# Design review: a helical minibinder against a Prevotella lipoprotein

The target was a lipoprotein from Prevotella, possibly a single domain of it, and the binder was an 85-residue helical miniprotein.

Target sequence: MKKLMLFASIILLASCHENLEDRAAREVKEYTEKKCPAAIDEFTIIDSITFDKATKTVHSYFSLRSKADSMGILNDGNARPALIDELKRNTNNRIYKDAGFNFAYTYYSASRKGKVLYETKLTTKDYE

Starting design: MSIEDLEKELKKAIKEFLNGEGPEEFQKKFSKLIKKFIDSTDNLSDFKKLRALLLKVFDKYDDEDLKIIKYDIFRKFGLIFIFVS

Predicted complex (target, then binder):
């Protein structure tokens, strides 16, 4: 997350002629193509990030593996509040949060292809 | 591995670090103990107990390097601890 902010600073100089939505679309496409799939912690793989210009939605797609996949941890009711808190604390997305973007999250099972374990969408009303 | 056995091993590892073991070796050893416990349980409530234990053993010490390592450990196992609050 913090590393993405440094890339945004370099690209900001180039993006004087690029609106924020076009920049977001390009950055998530480049990240997905160059960095995904990748493990972001012991149990979580980031598969891709997309941006929908029509809804101004950054959509992150993850896969959970091992015990995080099998134990139903996302069914305990704490996933949405935890994602809201993380988004509020996240400084890497400040320019997008200030612009009122939505942030959607989909968590797949790594062992059961195509199975959605959890999914939510956060708006400005969730993160301030 | 029981939560009591894990507590004993984690406390031992912290004392070895405070007595001069390098931070990289400590973090690897500590993470292996946590993963061994996680792999040995099929009970979601054990993740809540593990989170509480980690807070207990780290928060006993007012040490700057341990605070940094605590943060790194919690990010490494991340979503499990966040989601079972």
């Amino acid at each position: 997350m913090k590393k993405l902010m440094l890339f945004a600073s370099i690209i900001l100089l180039a993006s004087c002629h690029e609106n924020l939505e076009d920049r977001a679309a390009r950055e998530v496409k480049e990240y997905t193509e160059k960095k995904c799939p990748a493990a972001i912690d012991e149990f979580t793989i980031i598969d891709s990030i997309t941006f929908d210009k029509a809804t101004k939605t950054v959509h992150s797609y993850f896969s959970l593996r091992s015990k995080a996949d099998s134990m139903g941890i996302l069914n305990d009711g704490n996933a949405r509040p935890a994602l809201i808190d993380e988004l509020k604390r996240n400084t890497n997305n400040r320019i997008y949060k200030d612009a009122g973007f939505n942030f959607a999250y989909t968590y797949y099972s790594a062992s059961r292809k195509g199975k959605v374990l959890y999914e939510t969408k956060l708006t400005t009303k969730d993160y301030e | 591995m029981s939560i009591e056995d894990l507590e004993k091993e984690l406390k031992k590892a912290i004392k070895e670090f405070l007595n001069g073991e390098g931070p990289e070796e400590f973090q690897k050893k500590f993470s292996k103990l946590i993963k061994k416990f996680i792999d040995s349980t099929d009970n979601l409530s054990d993740f809540k107990k593990l989170r509480a234990l980690l807070l207990k053993v780290f928060d006993k010490y007012d040490d700057e390097d341990l605070k940094i390592i605590k943060y790194d450990i919690f990010r490494k196992f991340g979503l499990i601890f966040i989601f079972v609050s």

All structures and changes in binding described here were predicted by a computational model, and none was observed in an experiment.

In the starting complex, binder helices 2, 3 and 4 lay across a largely hydrophobic surface. On helix 2, I38 rested against target F43 and K67, and the binder's T41 and D42, in the next loop, held that lysine through a backbone hydrogen bond and a salt bridge. On helix 3, L44 and F47 covered target I73, with F47 also reaching target M71, while K48 paired with target D76.

On binder helix 4, K76 shared a backbone hydrogen bond with target E42. The binder's F77 and I80 leaned on target F43, its L79 on target L64, and its F83 on target I73, L74, A79 and A82. At the binder's tail, V84 touched target I73 and S85 hydrogen-bonded to target N78.

Each candidate was made from, and compared with, the parent sequence, meaning the best design up to that point. All mutations were in the binder.

## Helices 3 and 4 and the hydrophobic surface

Candidate 1, I14V/L79M, improved the modelled interface and became the parent sequence. Position 14, on helix 1, had no lasting contact with the target in either form. At 79, leucine had reached only target L64, whereas methionine also met target F43 and Y107 and made a backbone hydrogen bond to target D41. The longer, flexible side chain probably filled more of this hydrophobic pocket, although the two mutations were not tested separately.

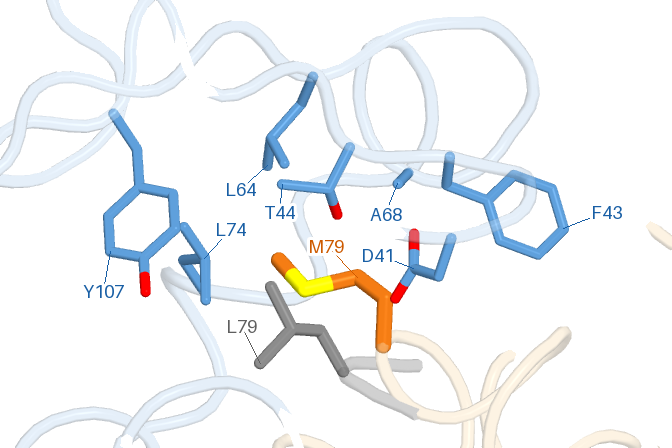
L79M among target D41, F43, L64 and Y107, with the old side chain in gray, the new one in orange and target residues in blue. Each close-up shows one of several predicted models, with close polar atoms joined by dashes; the discussion ignores those that don't recur across predictions.

Candidate 2, L44I, left the modelled interface about where it was, and the parent sequence stayed. Isoleucine kept the leucine's contacts with target M71 and I73 but gave up target D76, while the binder's M79 traded target Y107 for I73. Either branched hydrocarbon seemed adequate at this spot on helix 3.

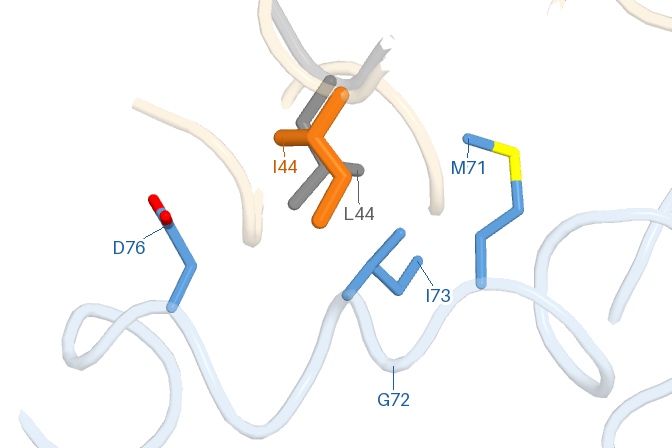
L44I beside target M71, I73 and D76.

With F47Q/I80S, candidate 3, the modelled interface deteriorated sharply. In the parent sequence, F47 had covered target M71 and I73, and I80 had covered target F43 and I73. With both made polar, the model could not place the binder reliably. Losing hydrophobic cover around target I73 was a plausible cause, but the share of each mutation was unknown.

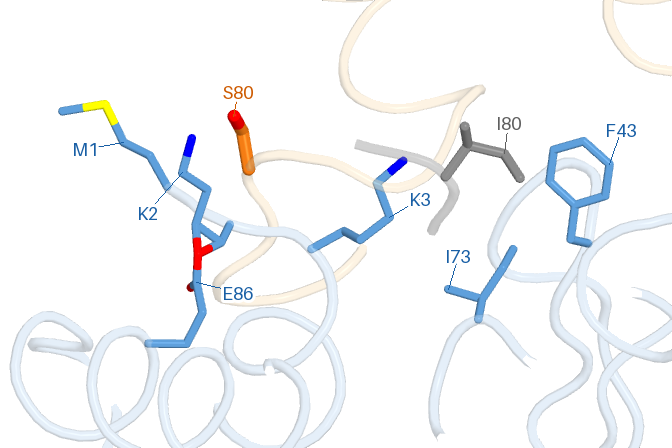
I80S laid onto the parent sequence's pose, near target F43 and I73.

Candidate 4 combined L44I/M79F, and the modelled interface improved greatly, making this the new parent sequence. F79 kept the backbone bond to target D41 and the packing against target F43 and L64. It lacked methionine's contact with target Y107 but reached target A68, I73 and L74, while I44 now touched only target I73. Since L44I alone had made little difference, the gain most likely came from the phenyl ring, whose broad, rigid face could bridge the strand and helix walls of the pocket.

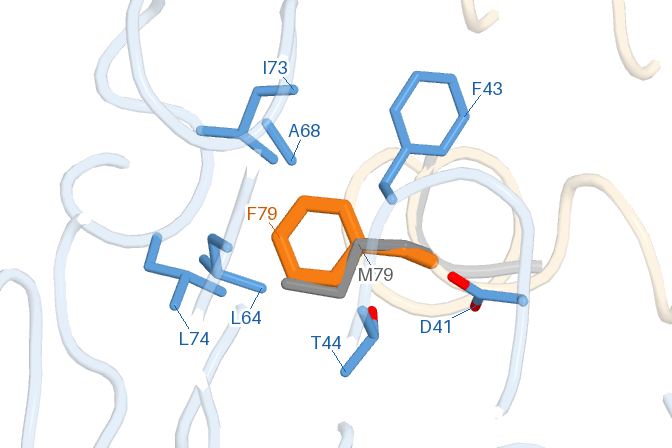
M79F surrounded by target F43, L64, A68, I73 and L74.

K70I, candidate 5, improved the modelled interface and was carried forward. Neither residue at this helix 4 position made steady contact with the target, so direct packing did not explain the result. Elsewhere, binder K35 took over from binder K76 in a salt bridge with target E42, binder G78 gained a backbone bond to target D41, and binder F47 moved from target I73 to K67. The isoleucine may have altered how the binder's own helices settled.

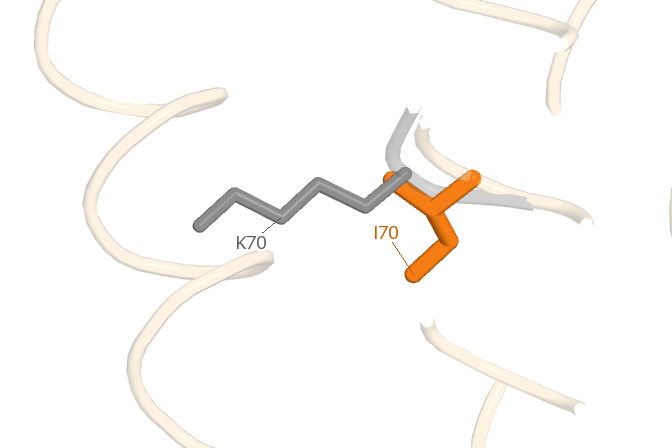
K70I, with no target residue close enough to be drawn.

## The aromatic positions and their neighbours

Candidate 6 carried K76R/F79L, and its modelled interface deteriorated severely. Arginine preserved the backbone bond to target E42, as expected for an interaction that needs no particular side chain. L79, however, had no stable target contact. The binder shifted, and its I38 and I82 came away from target K67 and E86, respectively. The missing ring was the likelier cause, though this pair could not establish that.

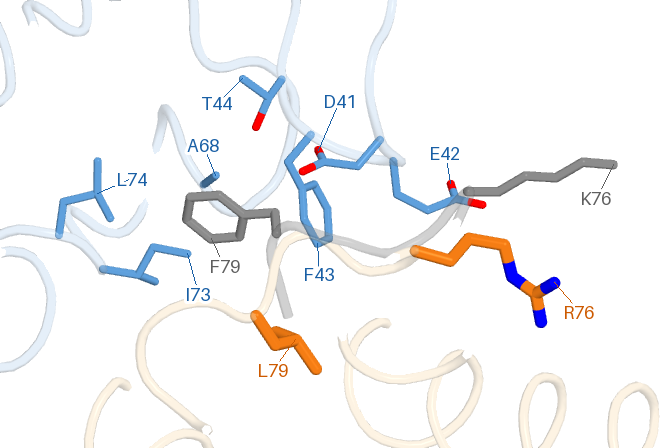
K76R and F79L near target D41, E42, F43, I73 and L74.

The modelled interface deteriorated heavily in candidate 7, F83E. Near the end of helix 4, the phenylalanine had nestled among target L74, A79, A82, L83 and Y107. With glutamate there, no dependable binding arrangement emerged. A carboxylate would be costly to strip of water in such a nonpolar site, and it could not replace the ring's packing.

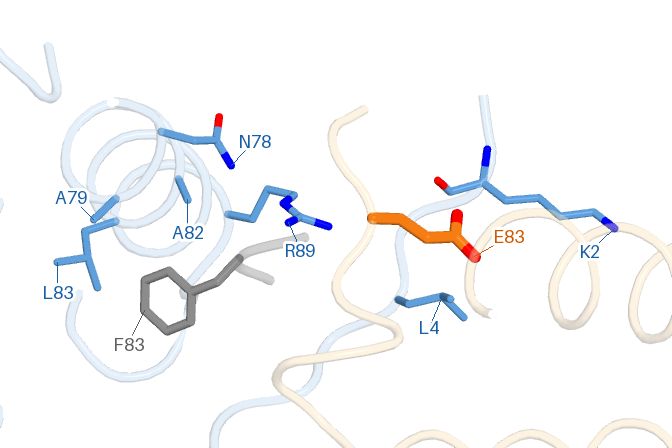
F83E laid onto the parent sequence's pose, near target A79, A82 and L83.

Candidate 8 was F79L alone, and it caused a large deterioration of the modelled interface. Leucine retained the backbone bond to target D41 and touched target L64 and I73, but no longer reached target F43, A68 or L74. A new salt bridge from binder K48 to target D76 appeared as the one from binder K35 to target E42 was lost. Being hydrophobic was evidently not enough at 79, where the pocket seemed to need the size and shape of the ring.

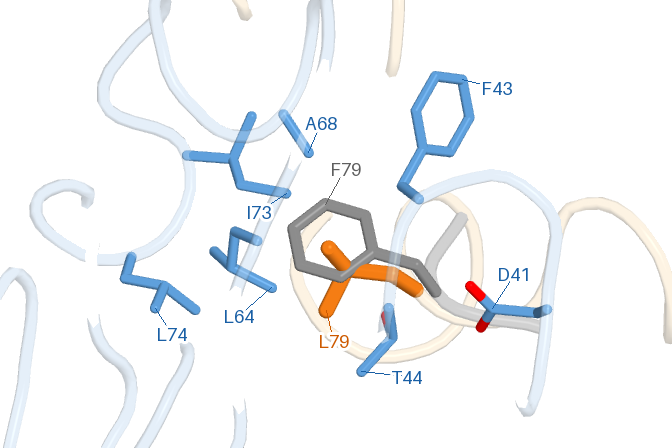
F79L in the pocket lined by target F43, L64, A68, I73 and L74.

For F47A, candidate 9, the result was a steep deterioration of the modelled interface. The helix 3 phenylalanine had lain against target K67 and M71, whereas alanine only grazed the methionine. The backbone bond from binder G78 to target D41 also disappeared. A methyl group was probably too small to cover the methionine and the hydrocarbon stem of the lysine.

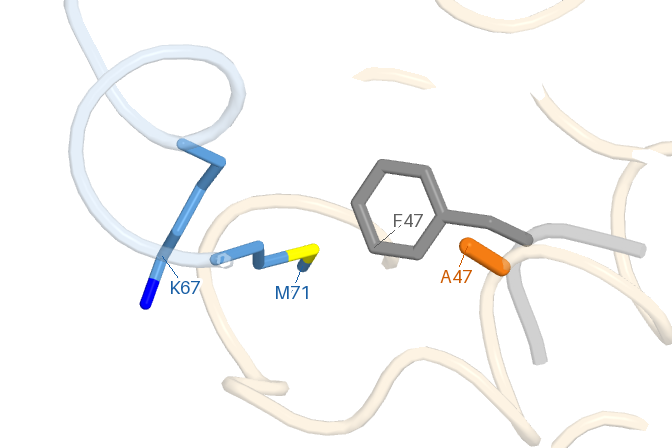
F47A facing target K67 and M71.

Candidate 10 brought together I38W/F83M, and the modelled interface deteriorated markedly. W38 kept the isoleucine's contacts with target F43 and K67, adding target M71 and a backbone bond to the lysine. M83, by contrast, left the phenylalanine's site and only brushed target D85. The binder moved, and its D42 lost the salt bridge to target K67. Either the bulky indole or the missing phenyl ring could have driven that movement.

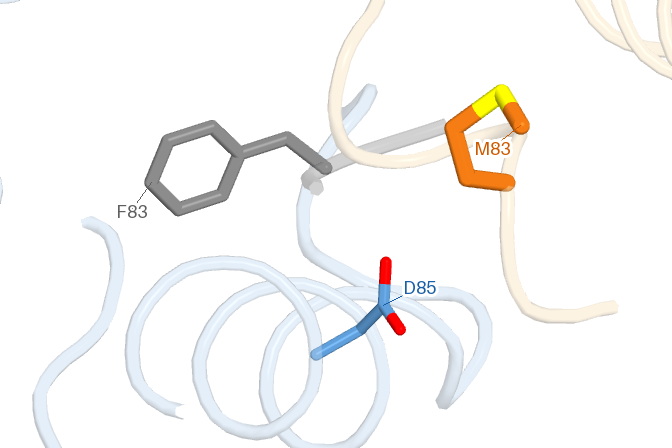
F83M near target D85, with the old binder laid onto the new pose.

In candidate 11, D39Q/F83L, the modelled interface deteriorated by a wide margin. Position 39, on helix 2, went from a glancing contact with target K67 to a backbone hydrogen bond. L83 still met target L74 and A79 and made a backbone bond to target N78, but fell short of target A82, L83 and Y107. As the binder shifted, its F79 lost target F43 and A68. An underfilled site at 83 was a reasonable explanation, with D39Q not ruled out.

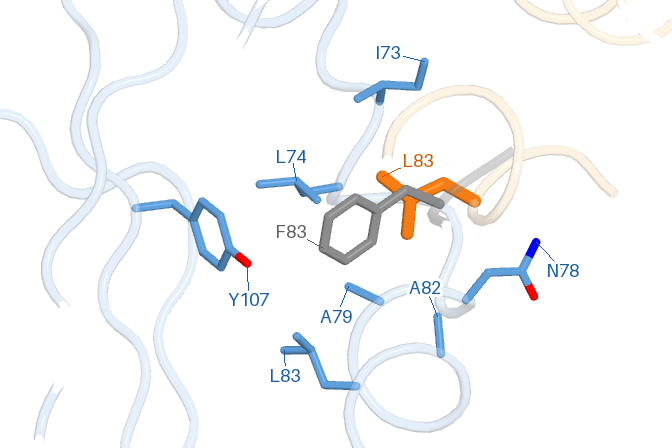
F83L among target L74, N78, A79, A82, L83 and Y107.

F74Y/F79A, candidate 12, made the modelled interface deteriorate substantially. Binder position 74, on helix 4, had no persistent target contact before or after. A79 kept the backbone bond to target D41 but, of the ring's packing partners, retained only target F43. Together with candidate 8, this suggested that the backbone bond could not make up for a poorly filled pocket.

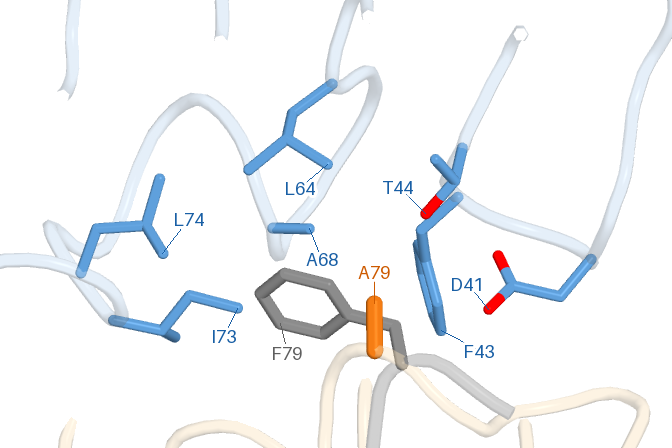
F79A near target D41, F43, L64, I73 and L74.

Candidate 13, F47W/F74L, produced no clear change in the modelled interface and was not kept. Tryptophan maintained the contacts with target K67 and M71 and extended to target F43 and I73, while binder position 74 remained uninvolved. Binder I38 and D39 gained backbone bonds to target K67, but I38 stopped packing against it and binder G78 lost its bond to target D41. There appeared to be room for a larger aromatic at 47, without a net benefit in this pairing.

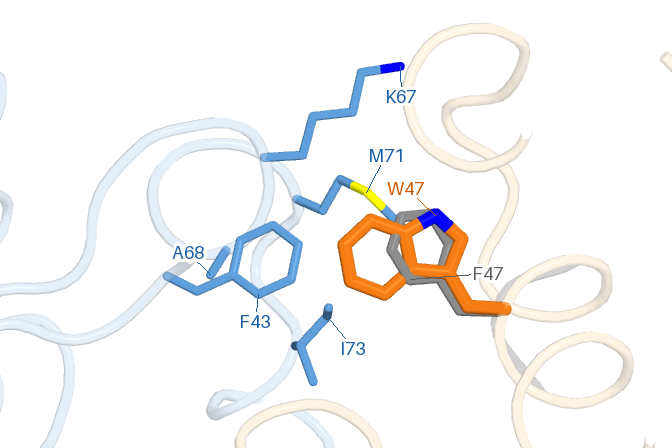
F47W against target F43, K67, M71 and I73.

Under D42G/F79Y, candidate 14, the modelled interface deteriorated drastically. Glycine removed the loop's salt bridge to target K67. With the binder displaced, Y79 lay outside the phenylalanine's pocket, against target A82, D85 and E86, and hydrogen-bonded to target D85 and R89. The hydroxyl may have been unwelcome in the nonpolar pocket, but the lost charge and a more flexible loop could also have contributed.

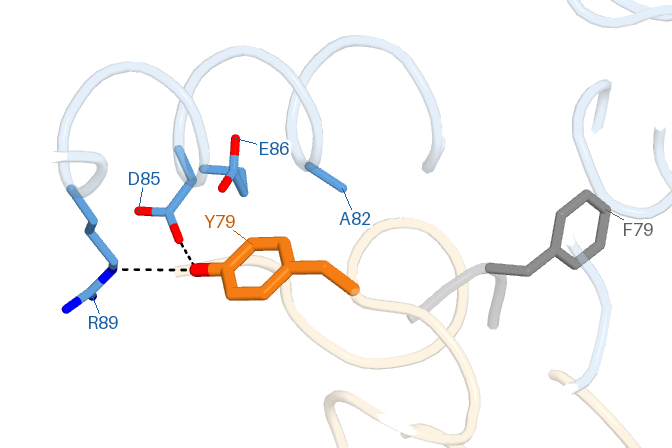
F79Y near target A82, D85, E86 and R89, with the old binder laid onto the new pose.

Candidate 15, F74M/F83E, led to a major deterioration of the modelled interface. No trustworthy placement of the binder was found. Binder F74 had not been a steady contact, whereas F83 had filled the site around target L74, A79 and L83. Because F83E alone had done the same in candidate 7, the glutamate was sufficient to explain the result.

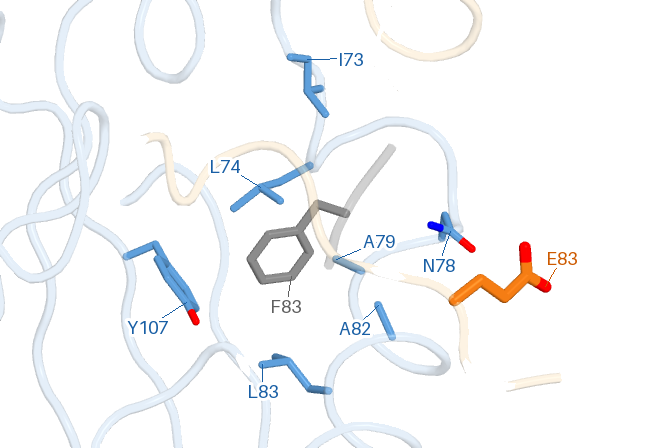
F83E laid onto the parent sequence's pose, among target L74, A79, A82, L83 and Y107.

## Helix 2, its adjoining loop and helix 4

Candidate 16 introduced K35Y/I38V, and the modelled interface deteriorated strongly. Tyrosine still lay against target E42 but replaced the lysine's salt bridge with a hydrogen bond. The shorter V38 made a backbone bond to target K67 while losing the packing on that residue and on target F43. Binder F79 also lost target F43. Weaker charge pairing and thinner hydrophobic cover might both have mattered, and their effects were not separated.

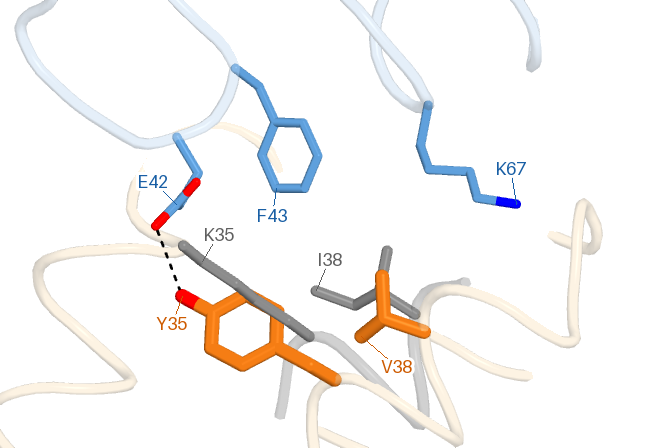
K35Y and I38V beside target E42, F43 and K67.

The modelled interface held roughly steady with R75K/I82V, candidate 17, so the parent sequence remained. Lysine, like arginine, only skimmed target I40 and D41, and it also brushed target L4. V82 kept the contact with target E86 and added L6 and F7 near the target's N-terminus. These conservative helix 4 mutations seemed tolerated, but the added contacts brought no evident advantage.

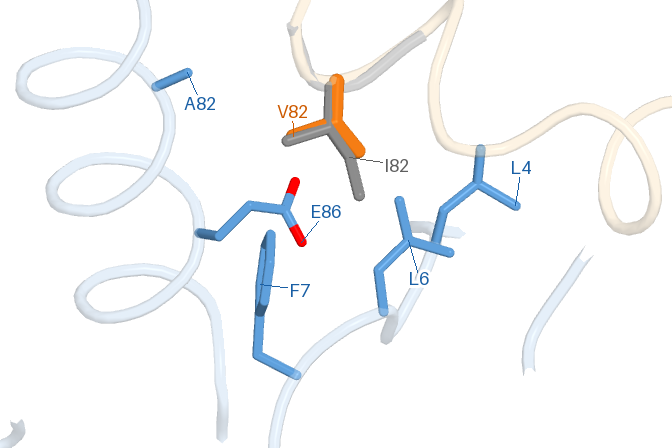
I82V near target L6, F7 and E86.

Candidate 18, E25K, made no appreciable difference to the modelled interface and was not adopted. This helix 2 position had no regular contact with the target in either form, which probably explained why even a charge reversal passed unnoticed.

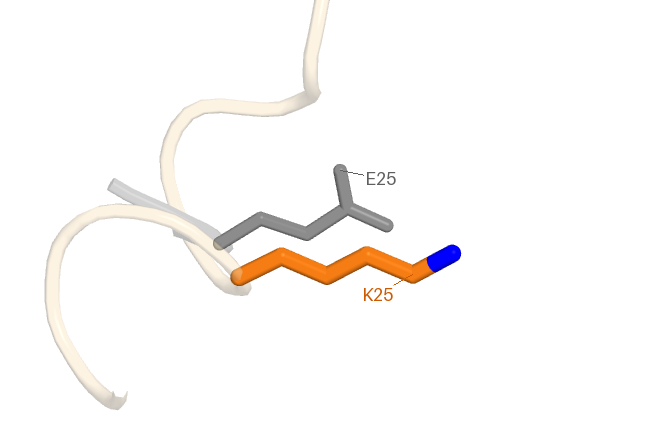
E25K, with no target residue near enough to be shown.

With N43D, candidate 19, the modelled interface was essentially unchanged, and the parent sequence stood. Both asparagine and aspartate at this loop position made only a fleeting contact with target M71. The added negative charge appeared neither to find a partner nor to disturb the packing.

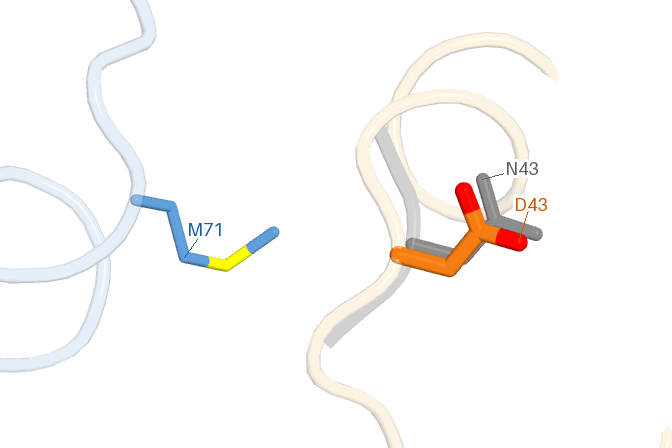
N43D next to target M71.

## The resulting complex

The best design overall was candidate 5, which differed from the start by I14V/L44I/K70I/L79F. Its modelled interface was greatly improved over the starting one and was predicted with confidence.

Final design: MSIEDLEKELKKAVKEFLNGEGPEEFQKKFSKLIKKFIDSTDNISDFKKLRALLLKVFDKYDDEDLKIIIYDIFRKFGFIFIFVS

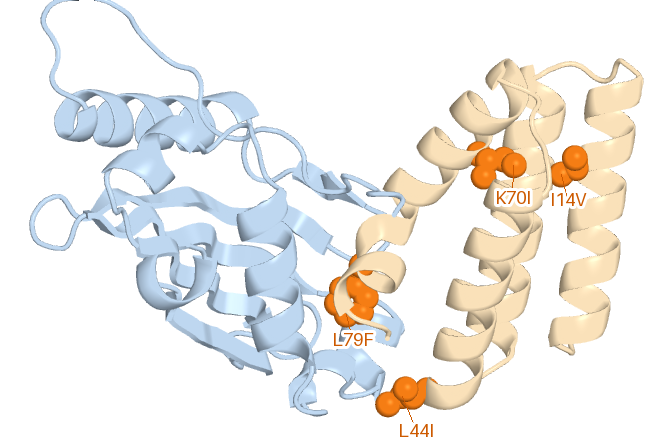
The whole final complex, with the target in pale blue, the binder in pale orange and the side chains that differ from the start as orange spheres.

## What the target wants from a binder

The predictions favored two phenylalanines, one turn apart on helix 4. Binder F79 filled the pocket formed by target F43, L64, A68, I73 and L74, and binder F83 occupied the adjacent site of target L74, A79, A82, L83 and Y107. Leucine at 79 and glutamate at 83 were each very damaging alone in the model. Alanine or tyrosine at 79, and methionine or leucine at 83, also fared badly, though always alongside a second mutation.

Binder position 47 called for a large hydrophobic side chain over target K67 and M71: phenylalanine served, tryptophan appeared acceptable and alanine did not. The favored design also had isoleucines at 38 and 80 against target F43, and salt bridges from binder K35 to target E42 and from binder D42 to target K67. These were changed only in pairs, so the case for keeping each was less direct. Backbone bonds to target D41, E42 and K67 framed the packing.

The model was more permissive at binder positions 25, 43, 44, 75 and 82 for the mutations tried, and it preferred isoleucine to lysine at 70 despite the lack of direct contact. Above all, the predictions favored keeping the aromatic sites well filled and avoiding small or charged residues in them, since new polar contacts elsewhere did not compensate for lost packing.